Designing a minibinder against a Kitasatospora ATP-binding protein

A leucine on one of the target's helices, flanked in sequence by arginines, offered a hydrophobic foothold in a largely polar site. The target was an ATP-binding protein from Kitasatospora, possibly just one domain of it, and the binder was 72 residues long. All structures and binding outcomes here came from computer prediction, and none was measured experimentally.

Target sequence: MRIATYGRPGAGKSTFTGMLADQFVGRGVPVVRIKLGAPLYDLQSIVYQVAGRPLVTPDRQDGLLLNDLGSHLRRINPAALTDTFTRRVEEAVAENPDTVVLCDDARAADIEALDALDFKFVQVWAPDDIRRLRKAGRADLSPGDENHPTEAEITITPSFRVENAGSMQALLVRAEELANGWTS

Starting binder: DLAERYVRKLRDTPRGREFKRKMREIERLALEKGFSRDEVLSLLHFLYEAYQQGADPASLDRVRDVLRRIGR

Here is the predicted structure of the unmutated complex.
């Protein structure tokens, strides 16, 4: 089973993906979370090291830097991120065919590659006022450029739509329901 | 007290104490604005995750400012 969660910034896709991961782990299913942007975070760490400001928490986002790195990396090789991602997915499944692969950072440019890998798409959404509050509270090193081409809206029909409207318990129940449907 | 679930987990440091104070302020303001109990708990969970990721207490001033501008 391969699952890509997507949604607008602040919708809670990372939180829901973590809940899904916990559900599969609790059932004894191997789980791996693989980011499409993993090579960009590695490059971000190198840039900060060279700049003399090494990251203490390397998973924090410098949105401006990541957008620029992504643009240049894709200019050099349009498949650089998706080829690396594909190899990692294939390696995880080759190690254990029952492995569930979770991805929560798909962008519009990545949908074709994920579809070719038979990913199911789960849309996570939240009411706009809740989403805006969450965005304001993020620990990002810098916000991304909302007009950057890599931030294009994903306009597909998802396999499932998950409401994150403000009940953590309801969100947990939804994760449990999806995991049950996919492990039976 | 809705915030208690999360503020108990913050470290007793100057950063943790300031984060706790601001989380309780955000809780109060969100309830006054008419956000449901569940919505407030979800927001507080998200702010706790941000704390774990290294968010500065100053980021909660942005949340408060957005909260003041939201019409409910």
């Amino acid at each position: 089973m391969r699952i890509a969660t997507y949604g607008r910034p602040g919708a809670g896709k990372s939180t829901f993906t973590g809940m899904l991961a916990d559900q599969f782990v609790g059932r004894g299913v191997p789980v791996v979370r693989i980011k499409l942007g993993a090579p960009l975070y590695d490059l971000q760490s190198i840039v900060y090291q060279v700049a003399g400001r090494p990251l203490v928490t390397p998973d924090r986002q410098d949105g401006l830097l990541l957008n620029d790195l992504g643009s240049h990396l894709r200019r050099i090789n349009p498949a650089a991120l998706t080829d690396t991602f594909t190899r990692r997915v294939e390696e995880a499944v080759a190690e254990n065919p029952d492995t569930v692969v979770l991805c929560d950072d798909a962008r519009a440019a990545d949908i074709e590659a994920l579809d070719a890998l038979d990913f199911k798409f789960v849309q996570v959404w939240a009411p706009d006022d809740i989403r805006r509050l969450r965005k304001a509270g993020r620990a990002d090193l810098s916000p991304g450029d909302e007009n950057h081409p890599t931030e294009a809206e994903i306009t597909i029909t998802p396999s499932f739509r998950v409401e994150n409207a403000g009940s953590m318990q309801a969100l947990l129940v939804r994760a449990e329901e999806l995991a049950n449907g996919w492990t039976s | 007290d809705l915030a208690e679930r999360y503020v108990r987990k913050l470290r007793d440091t100057p950063r943790g104490r300031e984060f706790k104070r601001k989380m309780r302020e955000i809780e109060r303001l969100a309830l006054e604005k008419g956000f449901s109990r569940d919505e407030v708990l979800s927001l507080l969970h998200f702010l706790y995750e941000a704390y774990q990721q290294g968010a500065d207490p100053a980021s909660l001033d942005r949340v408060r400012d957005v909260l003041r501008r939201i019409g409910r």

The binder's third and fourth helices and nearby loops met that leucine, Leu133, and its surroundings. Each trial edited the parent, meaning the best design so far, and edited residues always belong to the binder.

Trial 1 combined Leu43 to Ile, Phe46 to Trp and Val66 to Met. On the target, Leu43 had touched Leu133, Phe46 Arg134 and Arg138, and Val66 Arg132 and Leu133. The variant was a poorer predicted binder. Met66 also reached the target's Ala136, but Ile43 only grazed Leu133, Trp46 lost Arg138, and the binder's Glu49 lost its hydrogen bond to the target's Thr15. The altered shapes probably fitted less closely.

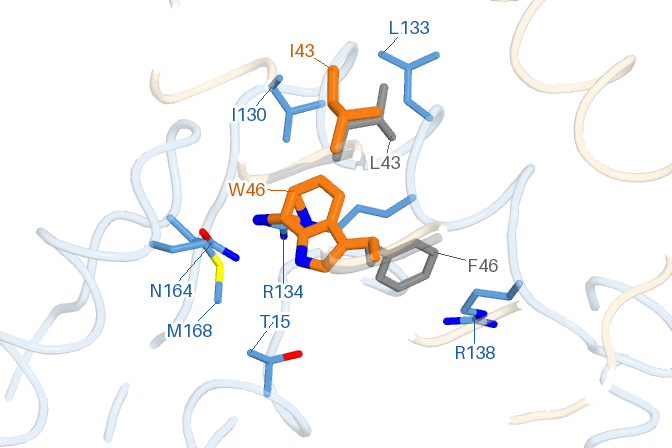
Phe46 to Trp and Leu43 to Ile near Leu133, Arg134 and Arg138, with old side chains gray, new ones orange and target residues blue. Here and below, any dashes link polar atoms that lie close in one sampled model; the text counts only contacts that most of the models share.

Trial 2 changed Gly54 to Ser, in a loop that brushed the target's Arg60. This was predicted to impair binding severely, and no reliable complex emerged. So faint a contact explains little, although the loop may need a backbone shape that glycine adopts most easily.

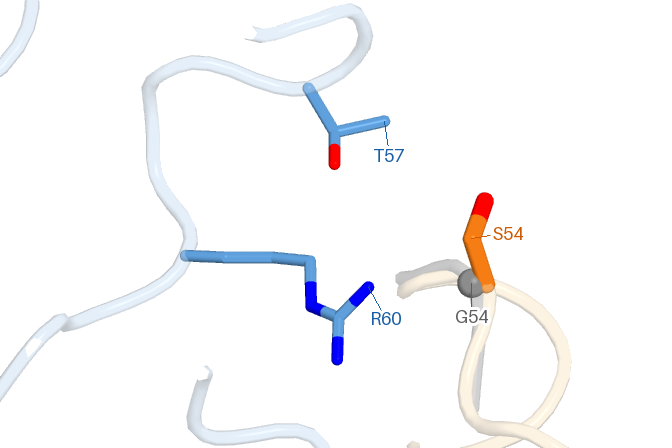
Gly54 to Ser, overlaid on the parent's pose, near the target's Thr57 and Arg60.

Trial 3 paired Phe35 to Asn with Glu39 to Ile. Phe35 had covered the target's Asp129, Ile130 and Leu133, while Glu39 lay against Ile130 and made a backbone hydrogen bond to Gly166. The result was a much poorer predicted binder that could not be placed with confidence. Removing an aromatic cover from hydrophobic residues is a plausible cause, though neither edit was tested alone.

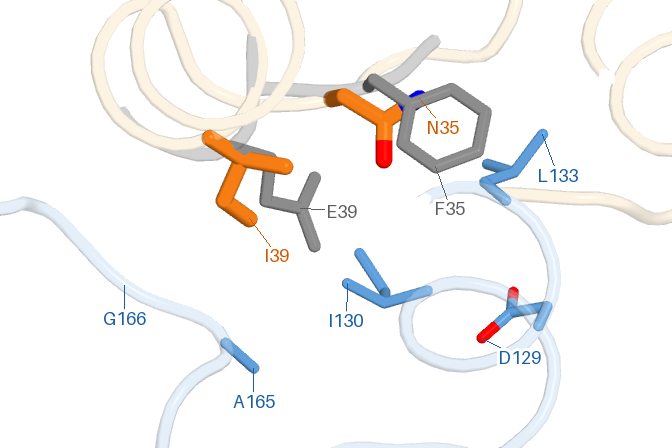
Phe35 to Asn and Glu39 to Ile beside the target's Asp129, Ile130, Leu133 and Gly166.

In trial 4 the edits were Ser42 to Tyr and Phe46 to Tyr. Ser42 had hydrogen-bonded to the target's Arg134 and touched Gly166 and Met168, and Phe46 had rested on Arg134 and Arg138. The pair was predicted to impair binding. Tyr46 kept the old contacts, and Tyr42 spread widely and bonded to the target's Asn164, but the hydrogen bonds to Arg134 and Thr15 disappeared. Two large rings may have crowded this polar patch.

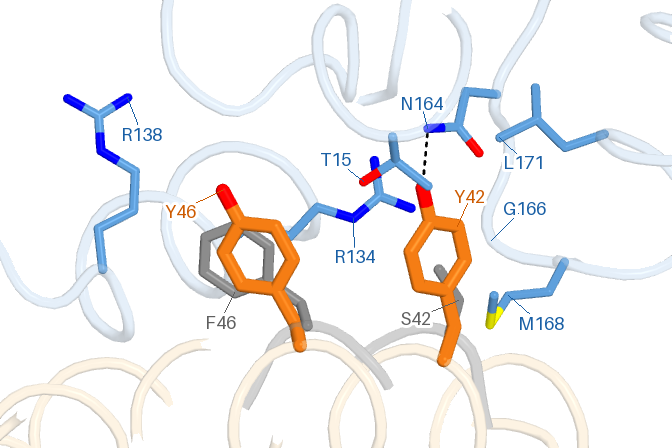
Ser42 to Tyr and Phe46 to Tyr among the target's Thr15, Arg134, Asn164 and Met168.

Trial 5 made Ser42 to Asn, at the position bonded to the target's Arg134, and Val66 to Leu, over the target's Arg132 and Leu133. This gave a better predicted binder, which became the parent. Asn42 kept the bond to Arg134 and added bonds to Asn164 and the Gly166 backbone, while Leu66 kept valine's partners. The binder's Glu39 lost its bond to Gly166, and Phe46 traded the target's Arg138 for Gly12. A compact amide that both donates and accepts hydrogen bonds probably suited the patch, but leucine may have contributed too.

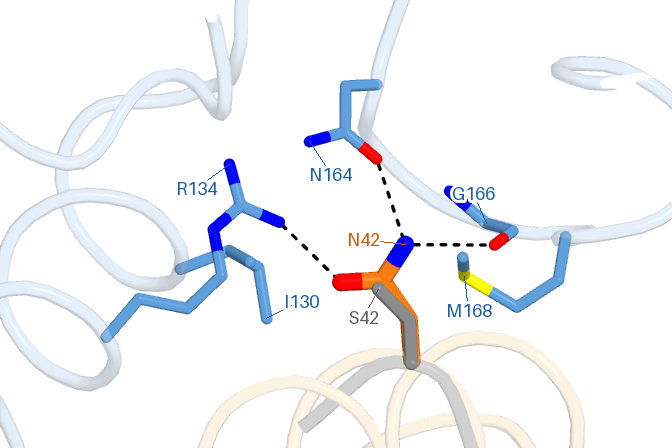
Ser42 to Asn with the target's Arg134, Asn164 and Gly166.

Trial 6 changed Arg72 to Glu, where the arginine had formed a salt bridge with the target's Asp129. The edit was predicted to impair binding greatly, leaving no dependable pose. Reversing the charge presumably turned attraction into repulsion.

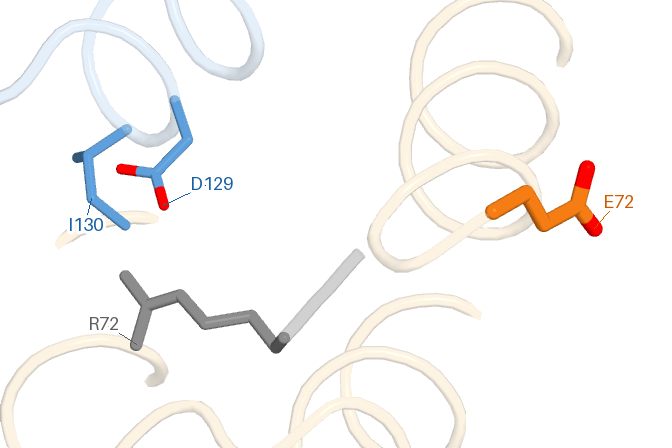
Arg72 to Glu, overlaid on the parent's pose, near the target's Asp129 and Ile130.

Trial 7 brought together Glu39 to Met, Glu49 to Leu and Leu66 to Val. Their respective target partners had been Ile130, Thr15 (through a hydrogen bond), and Arg132 with Leu133. The variant was a far poorer predicted binder. Met39 and Val66 kept their partners, but Leu49 scarcely reached Thr15, and the binder's Phe46 slipped from Gly12 and Thr15 toward Arg138. A looser fit around Thr15 and a smaller side chain at 66 could both have mattered.

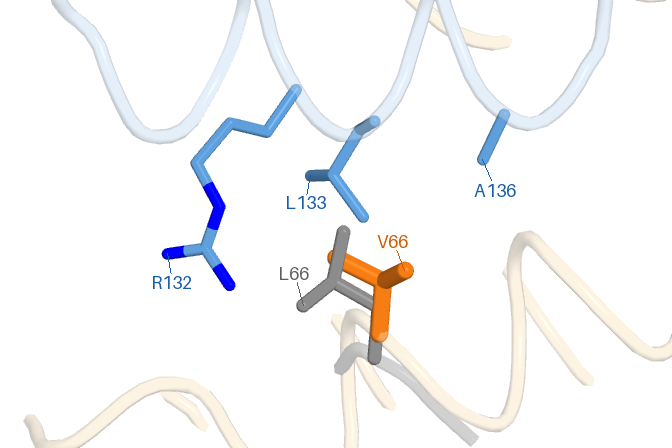
Leu66 to Val beside the target's Arg132, Leu133 and Ala136.

Trial 8 tried Ala50 to Arg, at a position resting on the target's Arg138. It was predicted to impair binding. Arg50 bonded to the backbone of the target's Gly137 and Arg138, yet the binder's Phe46 left Gly12 and Thr15, and Leu43 left Arg134. The long side chain seems to have gained its bonds by displacing the helix.

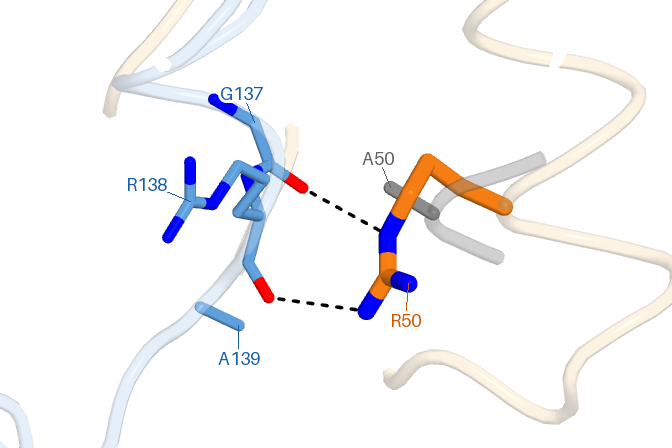
Ala50 to Arg near the target's Gly137, Arg138 and Ala139.

Trial 9 joined Glu49 to His with Ser59 to Tyr. Glu49 had bonded to the target's Thr15, and Ser59 had skimmed Ala136, Gly137 and Arg138. A much poorer predicted binder resulted, with no trustworthy placement. Tyrosine may have been too large so near the target's backbone, though histidine's share is unknown.

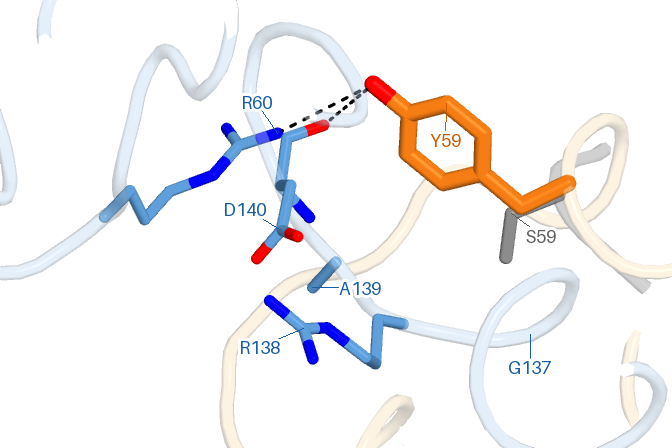
Ser59 to Tyr near the target's Gly137, Arg138 and Ala139.

Trial 10 made Phe46 to Tyr alone, where the ring had touched the target's Gly12, Thr15, Arg134 and Met168. The edit was predicted to improve binding and was carried forward. Tyr46 retained all but Met168 and hydrogen-bonded to Thr15 and Asn164, while the binder's Glu49 let go of Thr15. The added hydroxyl likely accounted for the gain. In trial 4 it had made no such bonds, perhaps because Tyr42 occupied that space.

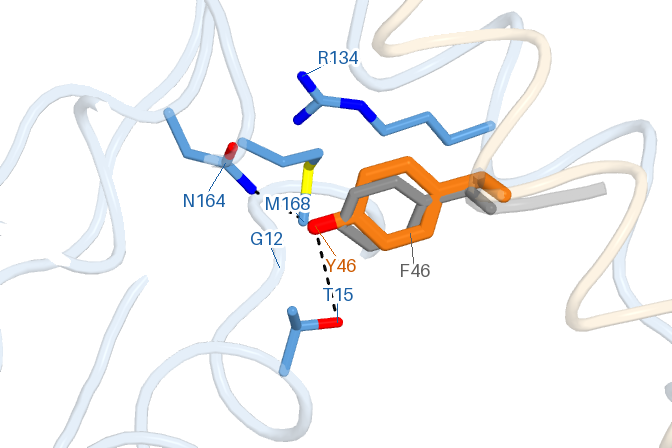
Phe46 to Tyr with the target's Gly12, Thr15, Arg134 and Asn164.

Trial 11 changed Ser59 to Ala, at the light contact with the target's Ala136, Gly137 and Arg138. Predicted binding was essentially unchanged, and the parent was retained. Ala59 settled against Gly137, and the serine hydroxyl appeared dispensable.

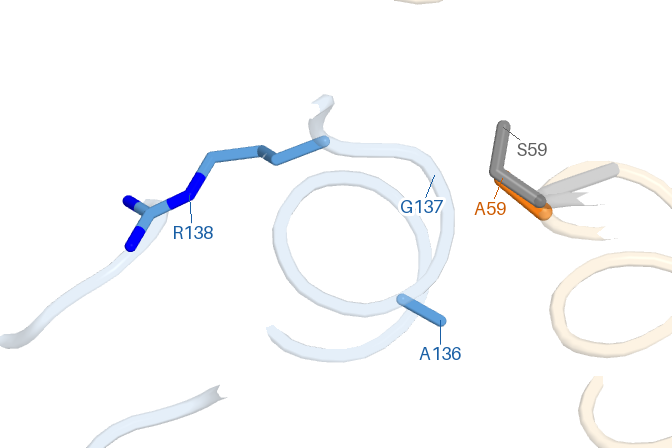
Ser59 to Ala beside the target's Ala136, Gly137 and Arg138.

Trial 12 coupled Asp38 to Phe with Tyr46 to Thr. Asp38 had touched the target's Ser167, and Tyr46 had lain on Gly12, Thr15 and Arg134 with bonds to Thr15 and Asn164. Together they were predicted to impair binding sharply. Phe38 met Gly166 and Ser167, and other binder residues picked up Gly137 and Ala139, but Thr46 retained only Arg134. Threonine was probably too short to put its hydroxyl where tyrosine's had been.

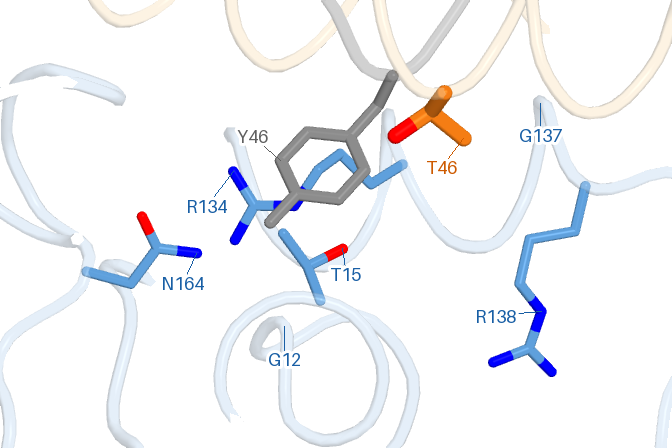
Tyr46 to Thr among the target's Gly12, Thr15, Arg134 and Asn164.

Trial 13 comprised Val63 to Ala, Leu67 to Gln and Ile70 to Val. On the target, Val63 had touched Ala136, Leu67 Leu133, and Ile70 both Asp129 and Leu133. This was a far poorer predicted binder, without a credible pose. Smaller or more polar side chains likely thinned the hydrophobic surface around Leu133.

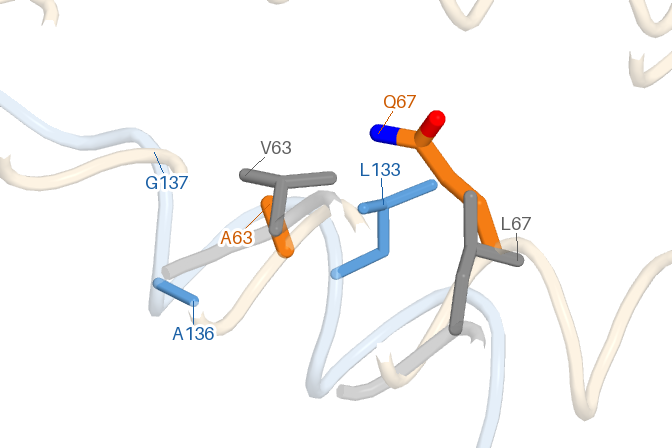
Val63 to Ala and Leu67 to Gln near the target's Leu133 and Ala136.

Trial 14 changed Leu10 to Met, in a loop with no lasting target contact. Predicted binding stayed about level, and the edit was not kept. Methionine likewise stayed clear of the target, which probably explains the indifference.

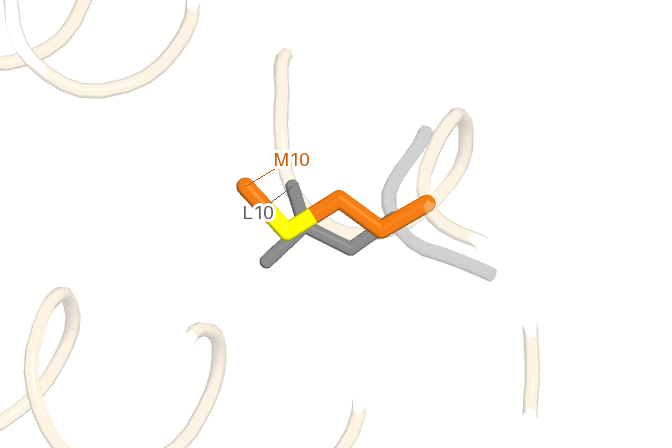
Leu10 to Met, with no target residue close enough to draw.

In trial 15, Ser59 to Met accompanied Val63 to Phe. Ser59 had grazed the target's Ala136 to Arg138 stretch, and Val63 had sat on Ala136. The combination was predicted to impair binding heavily. Met59 touched Gly137, and Phe63 covered Leu133, Ala136 and Gly137, but the binder's Arg62 lost its bonds to the backbone of Ala136 and Arg138, and Glu39 lost Ile130. The extra bulk may have wedged the helices apart.

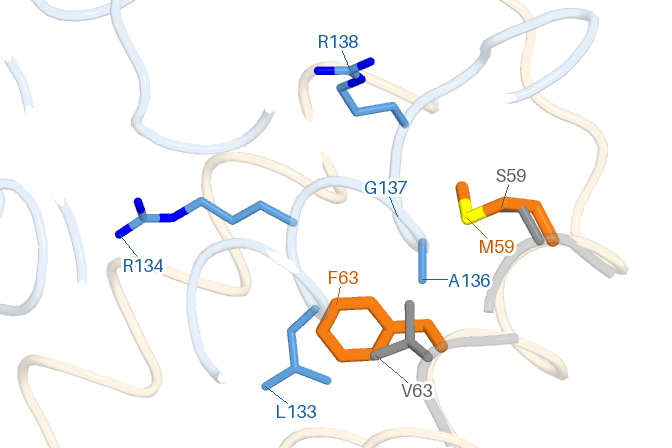
Val63 to Phe and Ser59 to Met against the target's Leu133, Ala136 and Gly137.

Trial 16 combined His45 to Phe, Ser59 to Ala and Gly71 to Ser. His45 had touched the target's Met168, Ser59 had skimmed Ala136 through Arg138, and Gly71 had no regular partner. The variant was a better predicted binder and became the parent. Phe45 lay on both Met168 and Thr15, while contacts at the other positions were unchanged. A nonpolar ring against methionine is the likeliest explanation, since Ala59 alone had been neutral, but that edit at 45 was never isolated.

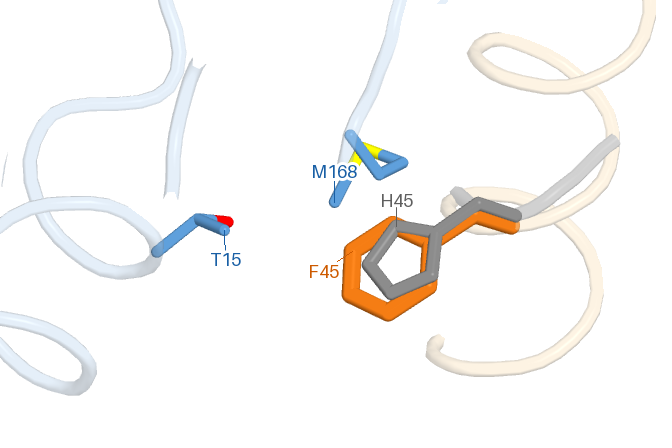
His45 to Phe with the target's Thr15 and Met168.

Trial 17 changed Leu66 to Arg, where leucine had rested on the target's Arg132 and Leu133. Binding was predicted to be greatly impaired. Arg66 only brushed those residues and Ala136, and the binder's Phe35 lost the target's Asp129. A positive charge probably sat badly next to Arg132 and covered Leu133 poorly.

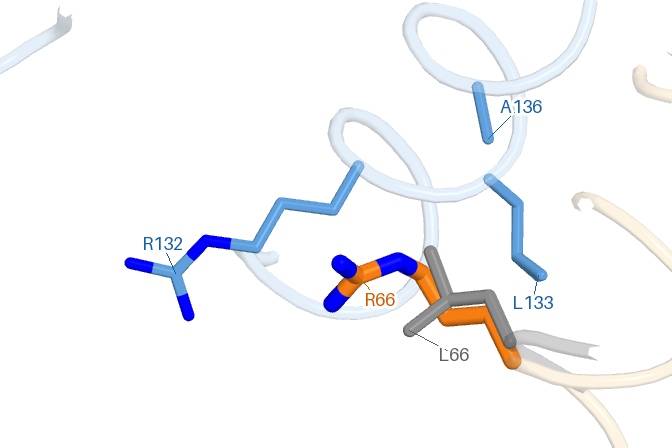
Leu66 to Arg beside the target's Arg132, Leu133 and Ala136.

Trial 18 made Leu67 to Glu, at another contact with the target's Leu133. It yielded a much poorer predicted binder with no convincing pose. Burying a carboxylate against leucine was presumably costly, consistent with the loss seen when glutamine was among the edits in trial 13.

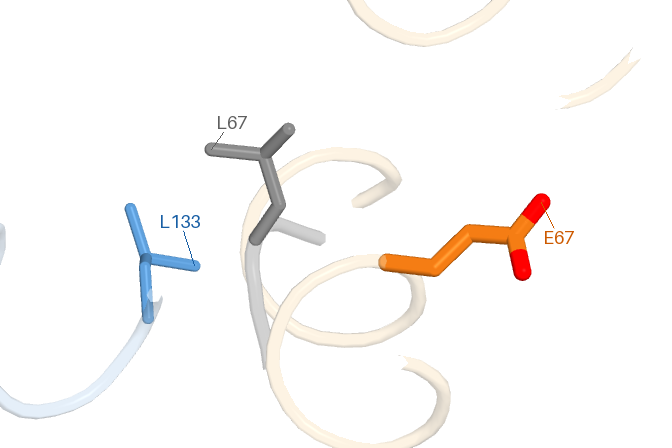
Leu67 to Glu, overlaid on the parent's pose, near the target's Leu133.

The best design overall came from trial 16 and carried Ser42 to Asn, His45 to Phe, Phe46 to Tyr, Ser59 to Ala, Val66 to Leu and Gly71 to Ser. It was a far better predicted binder than the start, with a confidently modelled interface.

Final binder: DLAERYVRKLRDTPRGREFKRKMREIERLALEKGFSRDEVLNLLFYLYEAYQQGADPAALDRVRDLLRRISR

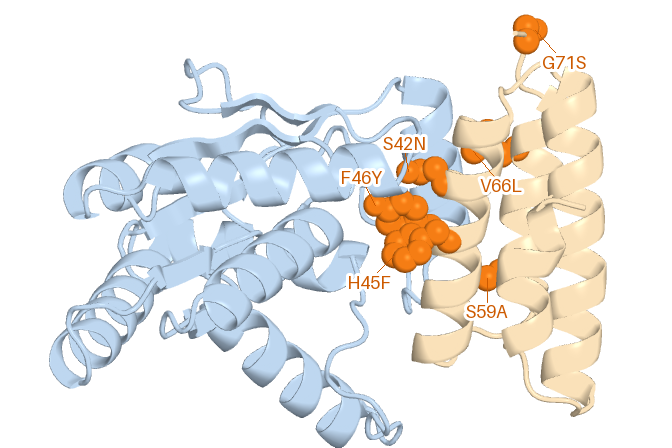
The whole final complex, with the target pale blue, the binder pale orange and side chains that differ from the start as orange spheres.

The predictions favored a hydrophobic collar around the target's Leu133, supplied by the binder's Phe35, Leu43, Leu66, Leu67 and Ile70, with a positive Arg72 nearby to pair with the target's Asp129. At the polar patch formed by the target's Thr15, Arg134, Asn164 and Gly166, they favored hydrogen-bonding groups of the right reach, namely a compact amide at binder position 42 and tyrosine at 46. Phenylalanine at 45 appeared to suit the target's Met168.

Along the target's Ala136 to Ala139 stretch, the predictions favored small side chains at binder positions 50, 59 and 63, glycine at 54, and room for Arg62 to bond to the target's backbone. They disfavored charge at 66 or 67, an acid at 72, and bulk that added contacts at the expense of existing packing or hydrogen bonds.